# Shaping a nanobody against a lysozyme inhibitor

The target is the membrane-bound lysozyme inhibitor of c-type lysozyme from an unclassified Synechococcus, possibly just one domain of it.

Target sequence: MSYRCSGGEQLEATYYELRDRSLAFVRLRLPDGRQLTLPQIASASGARFSADRELTWWIKGNSGFLQQRDSEGEWRVTLKDCDSVV

Starting nanobody: QVQLVESGGGLVQAGGSLRLSCTASGRTSGIILVAWFRQAPGKERDRVSAIQLEGDMTWYHDSVKGRFTISRDNAKNTVYLQMNSLKPEDTAVYYCAAVQLDPDNPQDFTEYWGQGTQVTVSS

Predicted structure:
Amino acid sequence: MSYRCSGGEQLEATYYELRDRSLAFVRLRLPDGRQLTLPQIASASGARFSADRELTWWIKGNSGFLQQRDSEGEWRVTLKDCDSVV
Amino acid sequence: QVQLVESGGGLVQAGGSLRLSCTASGRTSGIILVAWFRQAPGKERDRVSAIQLEGDMTWYHDSVKGRFTISRDNAKNTVYLQMNSLKPEDTAVYYCAAVQLDPDNPQDFTEYWGQGTQVTVSS
Repeated sequence: MSYRCSGGEQLEATYYELRDRSLAFVRLRLPDGRQLTLPQIASASGARFSADRELTWWIKGNSGFLQQRDSEGEWRVTLKDCDSVV
Repeated sequence: QVQLVESGGGLVQAGGSLRLSCTASGRTSGIILVAWFRQAPGKERDRVSAIQLEGDMTWYHDSVKGRFTISRDNAKNTVYLQMNSLKPEDTAVYYCAAVQLDPDNPQDFTEYWGQGTQVTVSS
């Protein structure tokens, strides 16, 4: 699935789930070319995929945003208003 | 095909440590994620920790953060779970699972599971 974010960035995401649904995960290709595999974690709304200390991809419906931990340990939205494209 | 073998389980007193190993054999290229699960009698299987193998990003369940560490040794095709400060509540059968992408069709994947290794923490 391809997304376009408000800054013009493109992000690609492929969503996977094990047969018994004990693990869901996403394989992301970030705008900078990095590929990451993030497990789904608990969320009150939508779906959240996270590496504990580094990165969170959060989606609801056809929209999402990316948070990253900065050098001071603060979570920052680094890609926002990412909408799925055909 | 990939086979996963867990080892390192056993009986330990509360406060002790164990290191679990998950060793993959066979056609192991394309494994992108390894996760540890545990299941205690009468409970659902819980995800404990995960590591991506295309980097070193990790995830831990809140109940084990600061006590357990997941790591890997690519030369040995092995992922470890170092379990410190063990509690009776950690008693379970521990399983590893691996996700392997199809190199010709990366939309598809295969999941593999080990047989499990028992961890028993006495008070």

The site covers target strands bearing Y16, F25, R27, R34 to P39, A51 and E54, plus neighboring loops. Numbering runs sequentially along each chain, and residues belong to the nanobody unless marked as the target's. Every structure and outcome here is computed, not measured. Each design mutates the best so far, called the parent sequence.

## CDR contacts across the target's strands

I32 grazes target F25, R27 and T37, while M57 lies against target L36, A51, E54 and L55. T58 shares a backbone hydrogen bond with target D52, and F109 covers target Y16 and L18. Does I32->V + M57->L + T58->A + F109->M tend to improve or spoil binding?

Result: It tends to improve predicted binding, and this becomes the parent sequence. V32 settles against target R27 and M109 adds target F25, although L57 keeps only target A51 and E54, and R45 loses its salt bridge to target D20. Flexible methionine may fit better, but no single mutation can take the credit.

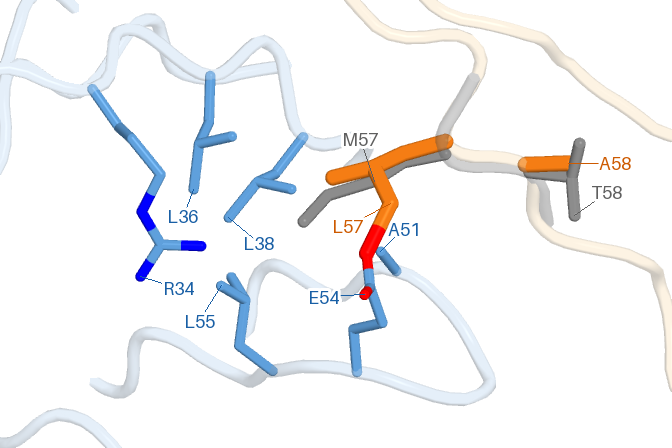
M57->L + T58->A near target L36, A51 and E54, with old side chains gray, new ones orange and target residues blue. Each close-up shows one of several predicted models, with close polar atoms joined by dashes; the text goes by what most predictions agree on, which may be fewer bonds.

V99 rests on target F25, and L101 on target Y16 and R27. How is binding affected by V99->Y + L101->S?

Result: Very negatively, in the prediction. Y99 adds target L18 and L23, but S101 makes no lasting contact. Lost leucine packing or tyrosine's bulk could be responsible.

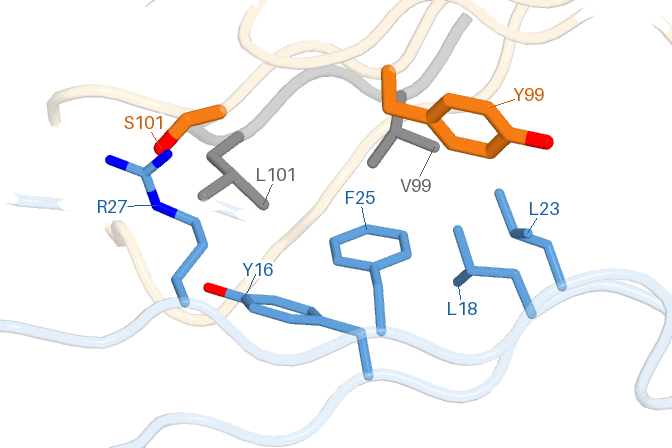
V99->Y + L101->S with target Y16, L18, L23, F25 and R27.

L33 meets target F25 and T37, and L57 meets target A51 and E54. Would L33->F + L57->Y give us a better binder?

Result: No, a far worse one is predicted. Y57 gains target L36 and L55, while F33 trades target F25 for L23 and P39. The rings may be too large here.

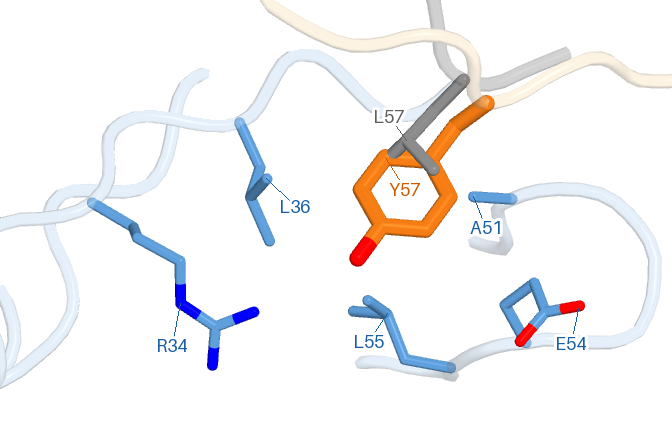
L57->Y with target L36, A51, E54 and L55.

## CDR2 and the strand around target T37

Q52 touches target L36 and hydrogen-bonds to target T37's backbone, while L57 sits against target A51 and E54. Does Q52->E + L57->E help or hurt?

Result: It hurts predicted binding. E52 loses the hydrogen bond, and E57 puts negative charge beside target E54, probably causing repulsion.

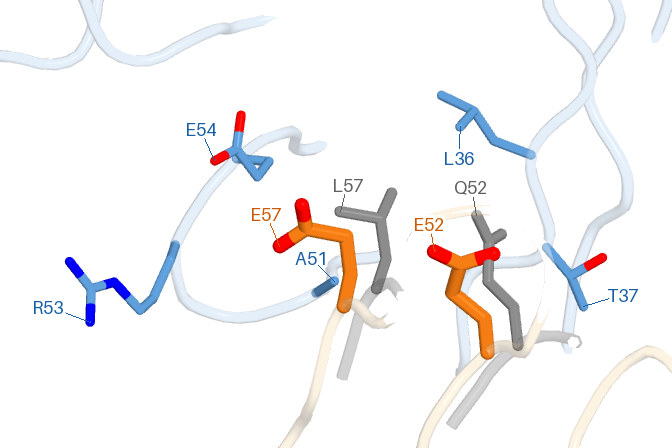
Q52->E + L57->E with target L36, T37, A51 and E54.

Q52 still holds that hydrogen bond, and W59 lies on target P39, I41 and D52. What does Q52->D + W59->Q do to binding?

Result: The computed effect is positive, and both mutations carry forward. D52 keeps the bond and adds packing against target T37, while Q59 retains tryptophan's partners. A large ring seems unnecessary at 59.

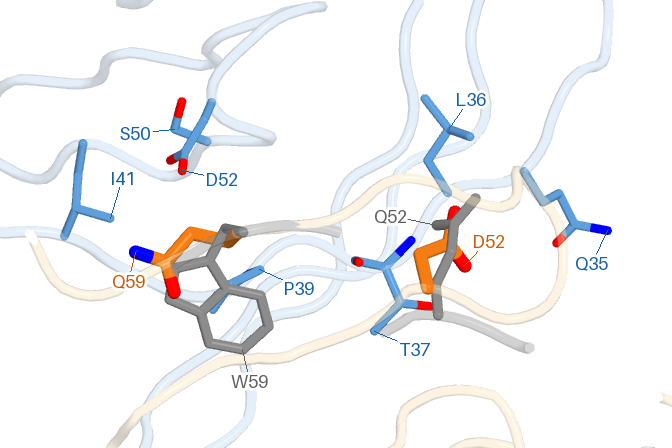
Q52->D + W59->Q with target L36, T37, P39, I41 and D52.

A35 just reaches target L23, and A58 bonds backbone to backbone with target D52. Would A35->F + A58->S make a better binder?

Result: No, we expect a much worse one. F35 presses on target L23 and S58 keeps the bond, but V32 loses target T37 and F37 loses target S22. Phenylalanine may crowd the interface.

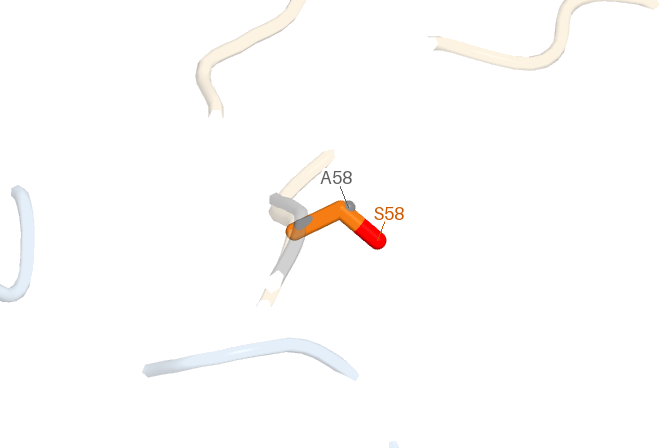
A58->S, with no target residue near enough to draw.

L53 has no stable target contact, and G55 only brushes target L36. Does L53->I + G55->Y improve or spoil binding?

Result: It improves modelled binding, giving a new parent sequence. I53 remains out of contact, while Y55 lies against target R34 and L36. The ring plausibly covers surface that glycine leaves bare, though the mutations are not tested separately.

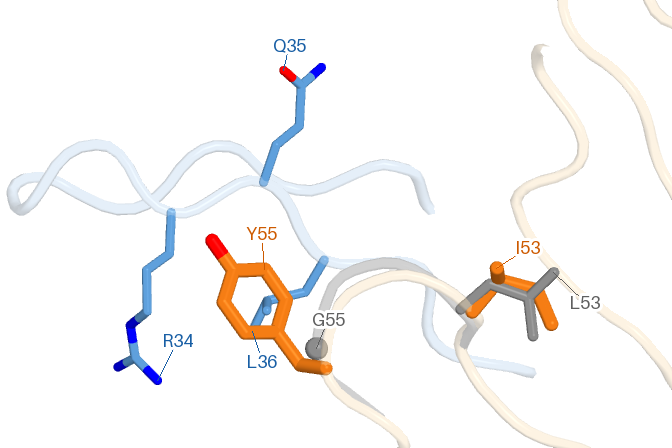
L53->I + G55->Y with target R34, Q35 and L36.

## CDR3 over target Y16, and the CDR2 flank

L101 contacts target Y16 and R27, and P106's backbone hydrogen-bonds to that same tyrosine. How does L101->N + P106->V affect binding?

Result: Negatively, as computed. N101 loses steady contact, and V106 only skims target Y16. As with serine, a polar side chain at 101 may replace leucine poorly, but the lost bond could matter too.

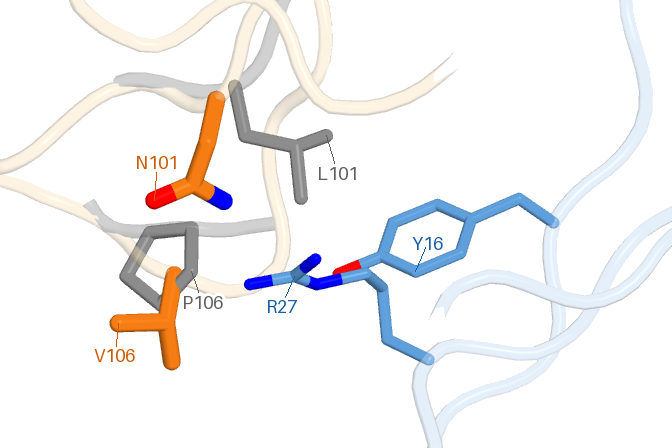
L101->N + P106->V with target Y16 and R27.

D52 bonds to target T37, Y55 covers target R34 and L36, and Q59 meets target P39 and I41. E111 touches target L18 and bonds to target R19's backbone. Would D52->T + Y55->D + Q59->R + E111->K bind better?

Result: No, it is predicted to bind far worse. The nanobody cannot be placed reliably, so contacts offer no explanation. Every mutation alters charge, which may contribute.

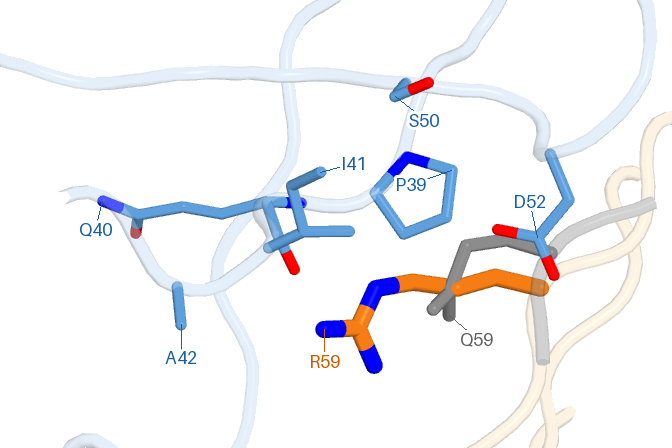
Q59->R with target P39, I41 and D52.

Q107 grazes target T14, while M109 spans target Y16, L18 and F25. Does Q107->G + M109->P strengthen or weaken binding?

Result: Neither, by the prediction, so the parent sequence stays. P109 keeps only target Y16, which G107 brushes. New contacts, L33 with target L23 and W113 with target S22, may compensate.

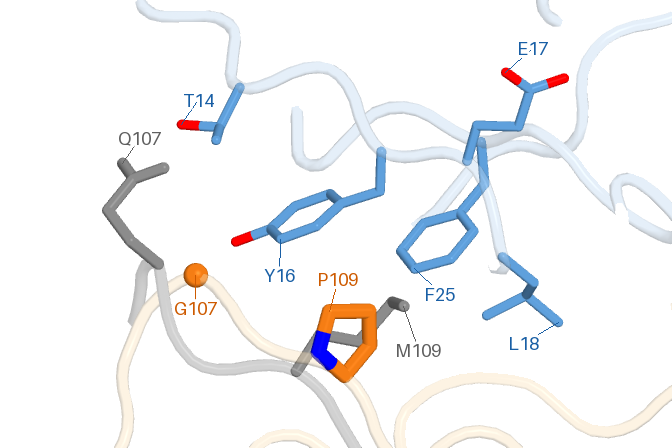
Q107->G + M109->P with target T14, Y16, L18 and F25.

L57 now touches target L36, A51 and E54, and L101 bridges target Y16 and R27. How does binding respond to L57->V + L101->Y?

Result: Predicted binding falls sharply. V57 loses target L36, and Y101 loses target Y16. Valine may be too short at one site, or tyrosine too bulky at the other.

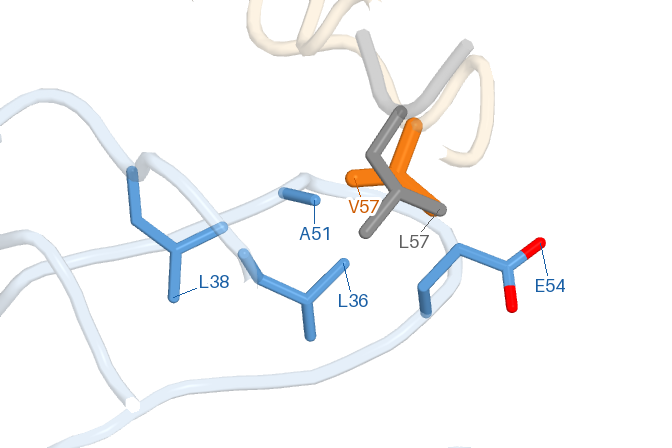
L57->V with target L36, L38, A51 and E54.

The nanobody's E54 forms a salt bridge with target R27, and L101 contacts target Y16 and R27. Would E54->R + L101->V give us a better binder?

Result: No, an equivalent one is expected, and it is not kept. R54 has no steady partner, and V101 only brushes leucine's. The salt bridge appears dispensable, though the contacts do not explain why.

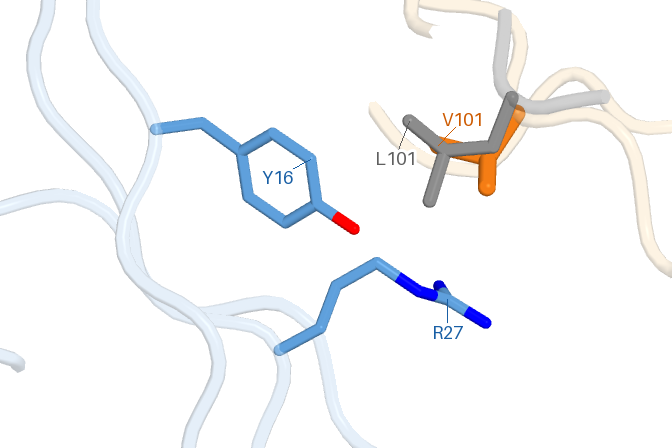
L101->V with target Y16 and R27.

V32 touches target R27 and T37, A58 bonds to target D52, Q107 grazes target T14, and M109 spans target Y16, L18 and F25. Does V32->I + A58->T + Q107->L + M109->F tend to improve or spoil binding?

Result: It tends to spoil predicted binding. Three mutations restore starting residues, and contacts change little except that F109 misses target F25. Proline also misses it without an overall penalty, so that loss is an incomplete explanation.

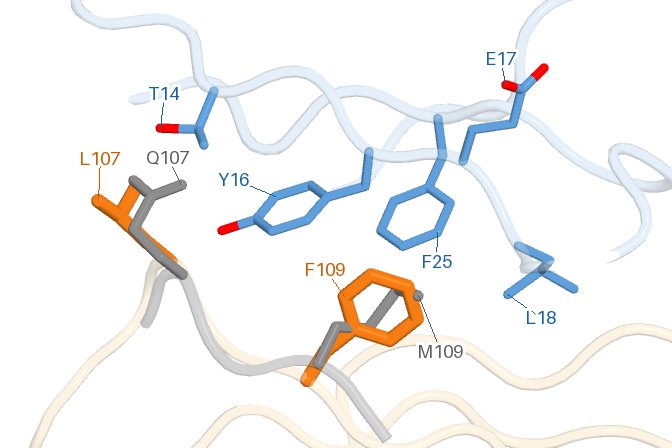
Q107->L + M109->F with target T14, Y16, L18 and F25.

L57 nestles against target L36, A51 and E54, beside A58's backbone bond to target D52. How is binding affected by L57->W + A58->K?

Result: Negatively, in the model. K58 keeps the bond and W57 adds target L55, but V32 loses target T37. As with tyrosine, a ring at 57 may fit less well despite reaching farther.

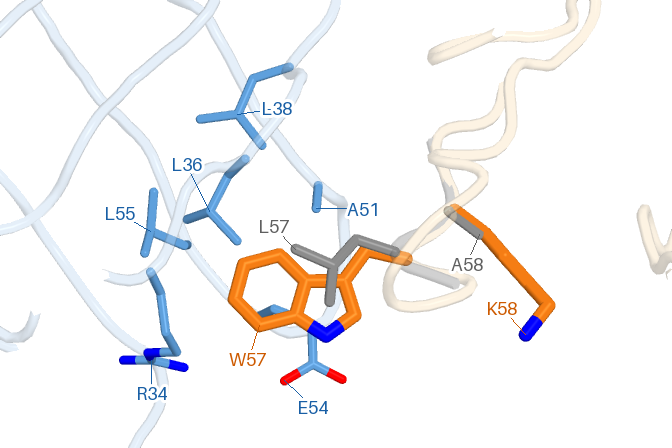
L57->W + A58->K with target L36, A51, E54 and L55.

M109 covers target Y16, L18 and F25, while E111 touches target L18 and bonds to target R19. Would M109->I + E111->V make a better binder?

Result: No, a comparable one is predicted, and the parent sequence stands. I109 loses target L18, which V111 touches without making the bond. Removing negative charge near target D20 may offset those losses.

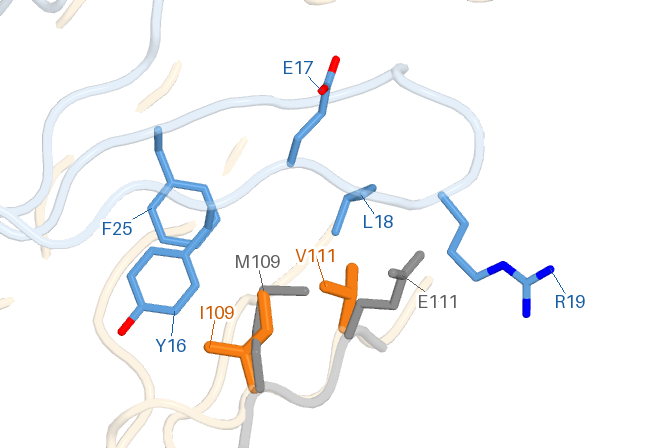
M109->I + E111->V with target Y16, L18, R19 and F25.

A58 pairs with target D52's backbone, and L101 leans on target Y16 and R27. Does A58->R + L101->V help or hurt?

Result: It seems to do neither to predicted binding, and is set aside. R58 preserves the bond, and V101 retains target Y16. A smaller aliphatic residue apparently suffices at 101.

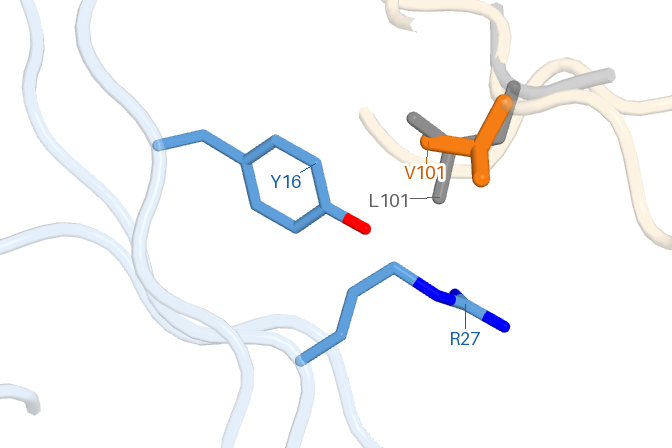
L101->V beside target Y16 and R27.

## CDR1 over target F25 and T37

L33 sits on target F25 and T37, and D52 bonds to the latter's backbone. What is the effect of L33->I + D52->Y?

Result: The computed effect is strongly negative. I33 adds target L23, Y52 exchanges the bond for packing against target T37 and P39, and the nanobody shifts. R47 also loses its bond to target Q40. Tyrosine's bulk may force the move.

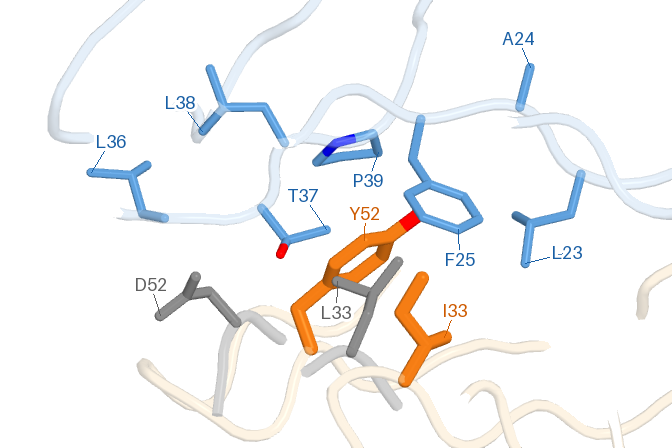
L33->I + D52->Y with target L23, F25, T37 and P39.

L33 again starts on target F25 and T37, while D108 has no lasting target contact. Would L33->I + D108->T give us a better binder?

Result: Yes, a better one is predicted, and it becomes the parent sequence. I33 keeps both partners and adds target P39, while T108 stays out of contact. Either mutation may supply the gain, but D52->Y now looks the likelier cause of the previous loss.

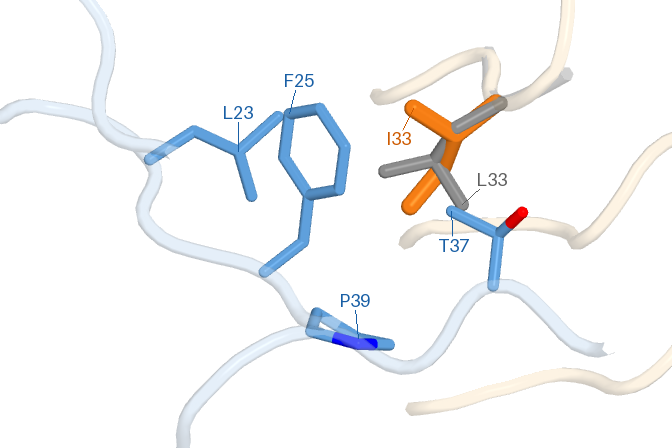
L33->I with target L23, F25, T37 and P39.

## The whole interface

That design is the best overall, with far better predicted binding than the start. It carries I32->V + L33->I + Q52->D + L53->I + G55->Y + M57->L + T58->A + W59->Q + D108->T + F109->M.

Final sequence: QVQLVESGGGLVQAGGSLRLSCTASGRTSGIVIVAWFRQAPGKERDRVSAIDIEYDLAQYHDSVKGRFTISRDNAKNTVYLQMNSLKPEDTAVYYCAAVQLDPDNPQTMTEYWGQGTQVTVSS

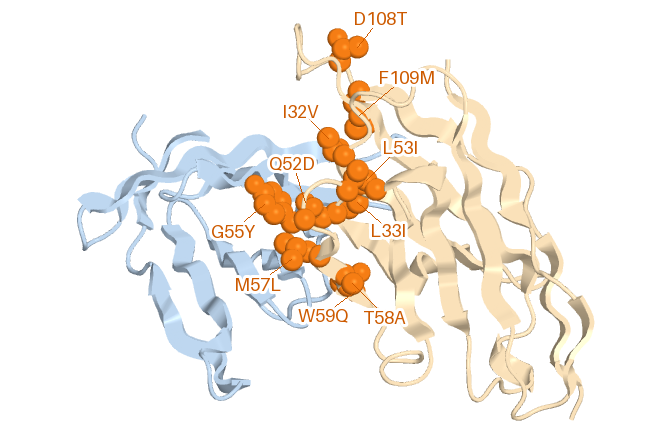
The final complex, with the target pale blue, the nanobody pale orange and side chains changed from the start as orange spheres.

What does this target want? Remembering that mutations always come in groups, the predictions favor moderately sized hydrophobic side chains. V32 and I33 cover target F25, R27, T37 and P39, and L57 meets target L36 and A51. V99, L101 and M109 gather around target Y16 and F25, with valine tolerated at 101 and isoleucine or proline at 109.

The predictions also favor tyrosine at 55, a short hydrogen-bonding aspartate at 52 and glutamine at 59. The backbones of 58 and 60 hold target D52, that of 106 holds target Y16, and R47 bonds to target Q40.

They disfavor designs with aromatic bulk at 33, 35, 52, 57, 99 or 101, small polar residues at 101, or negative charge at 57 beside target E54.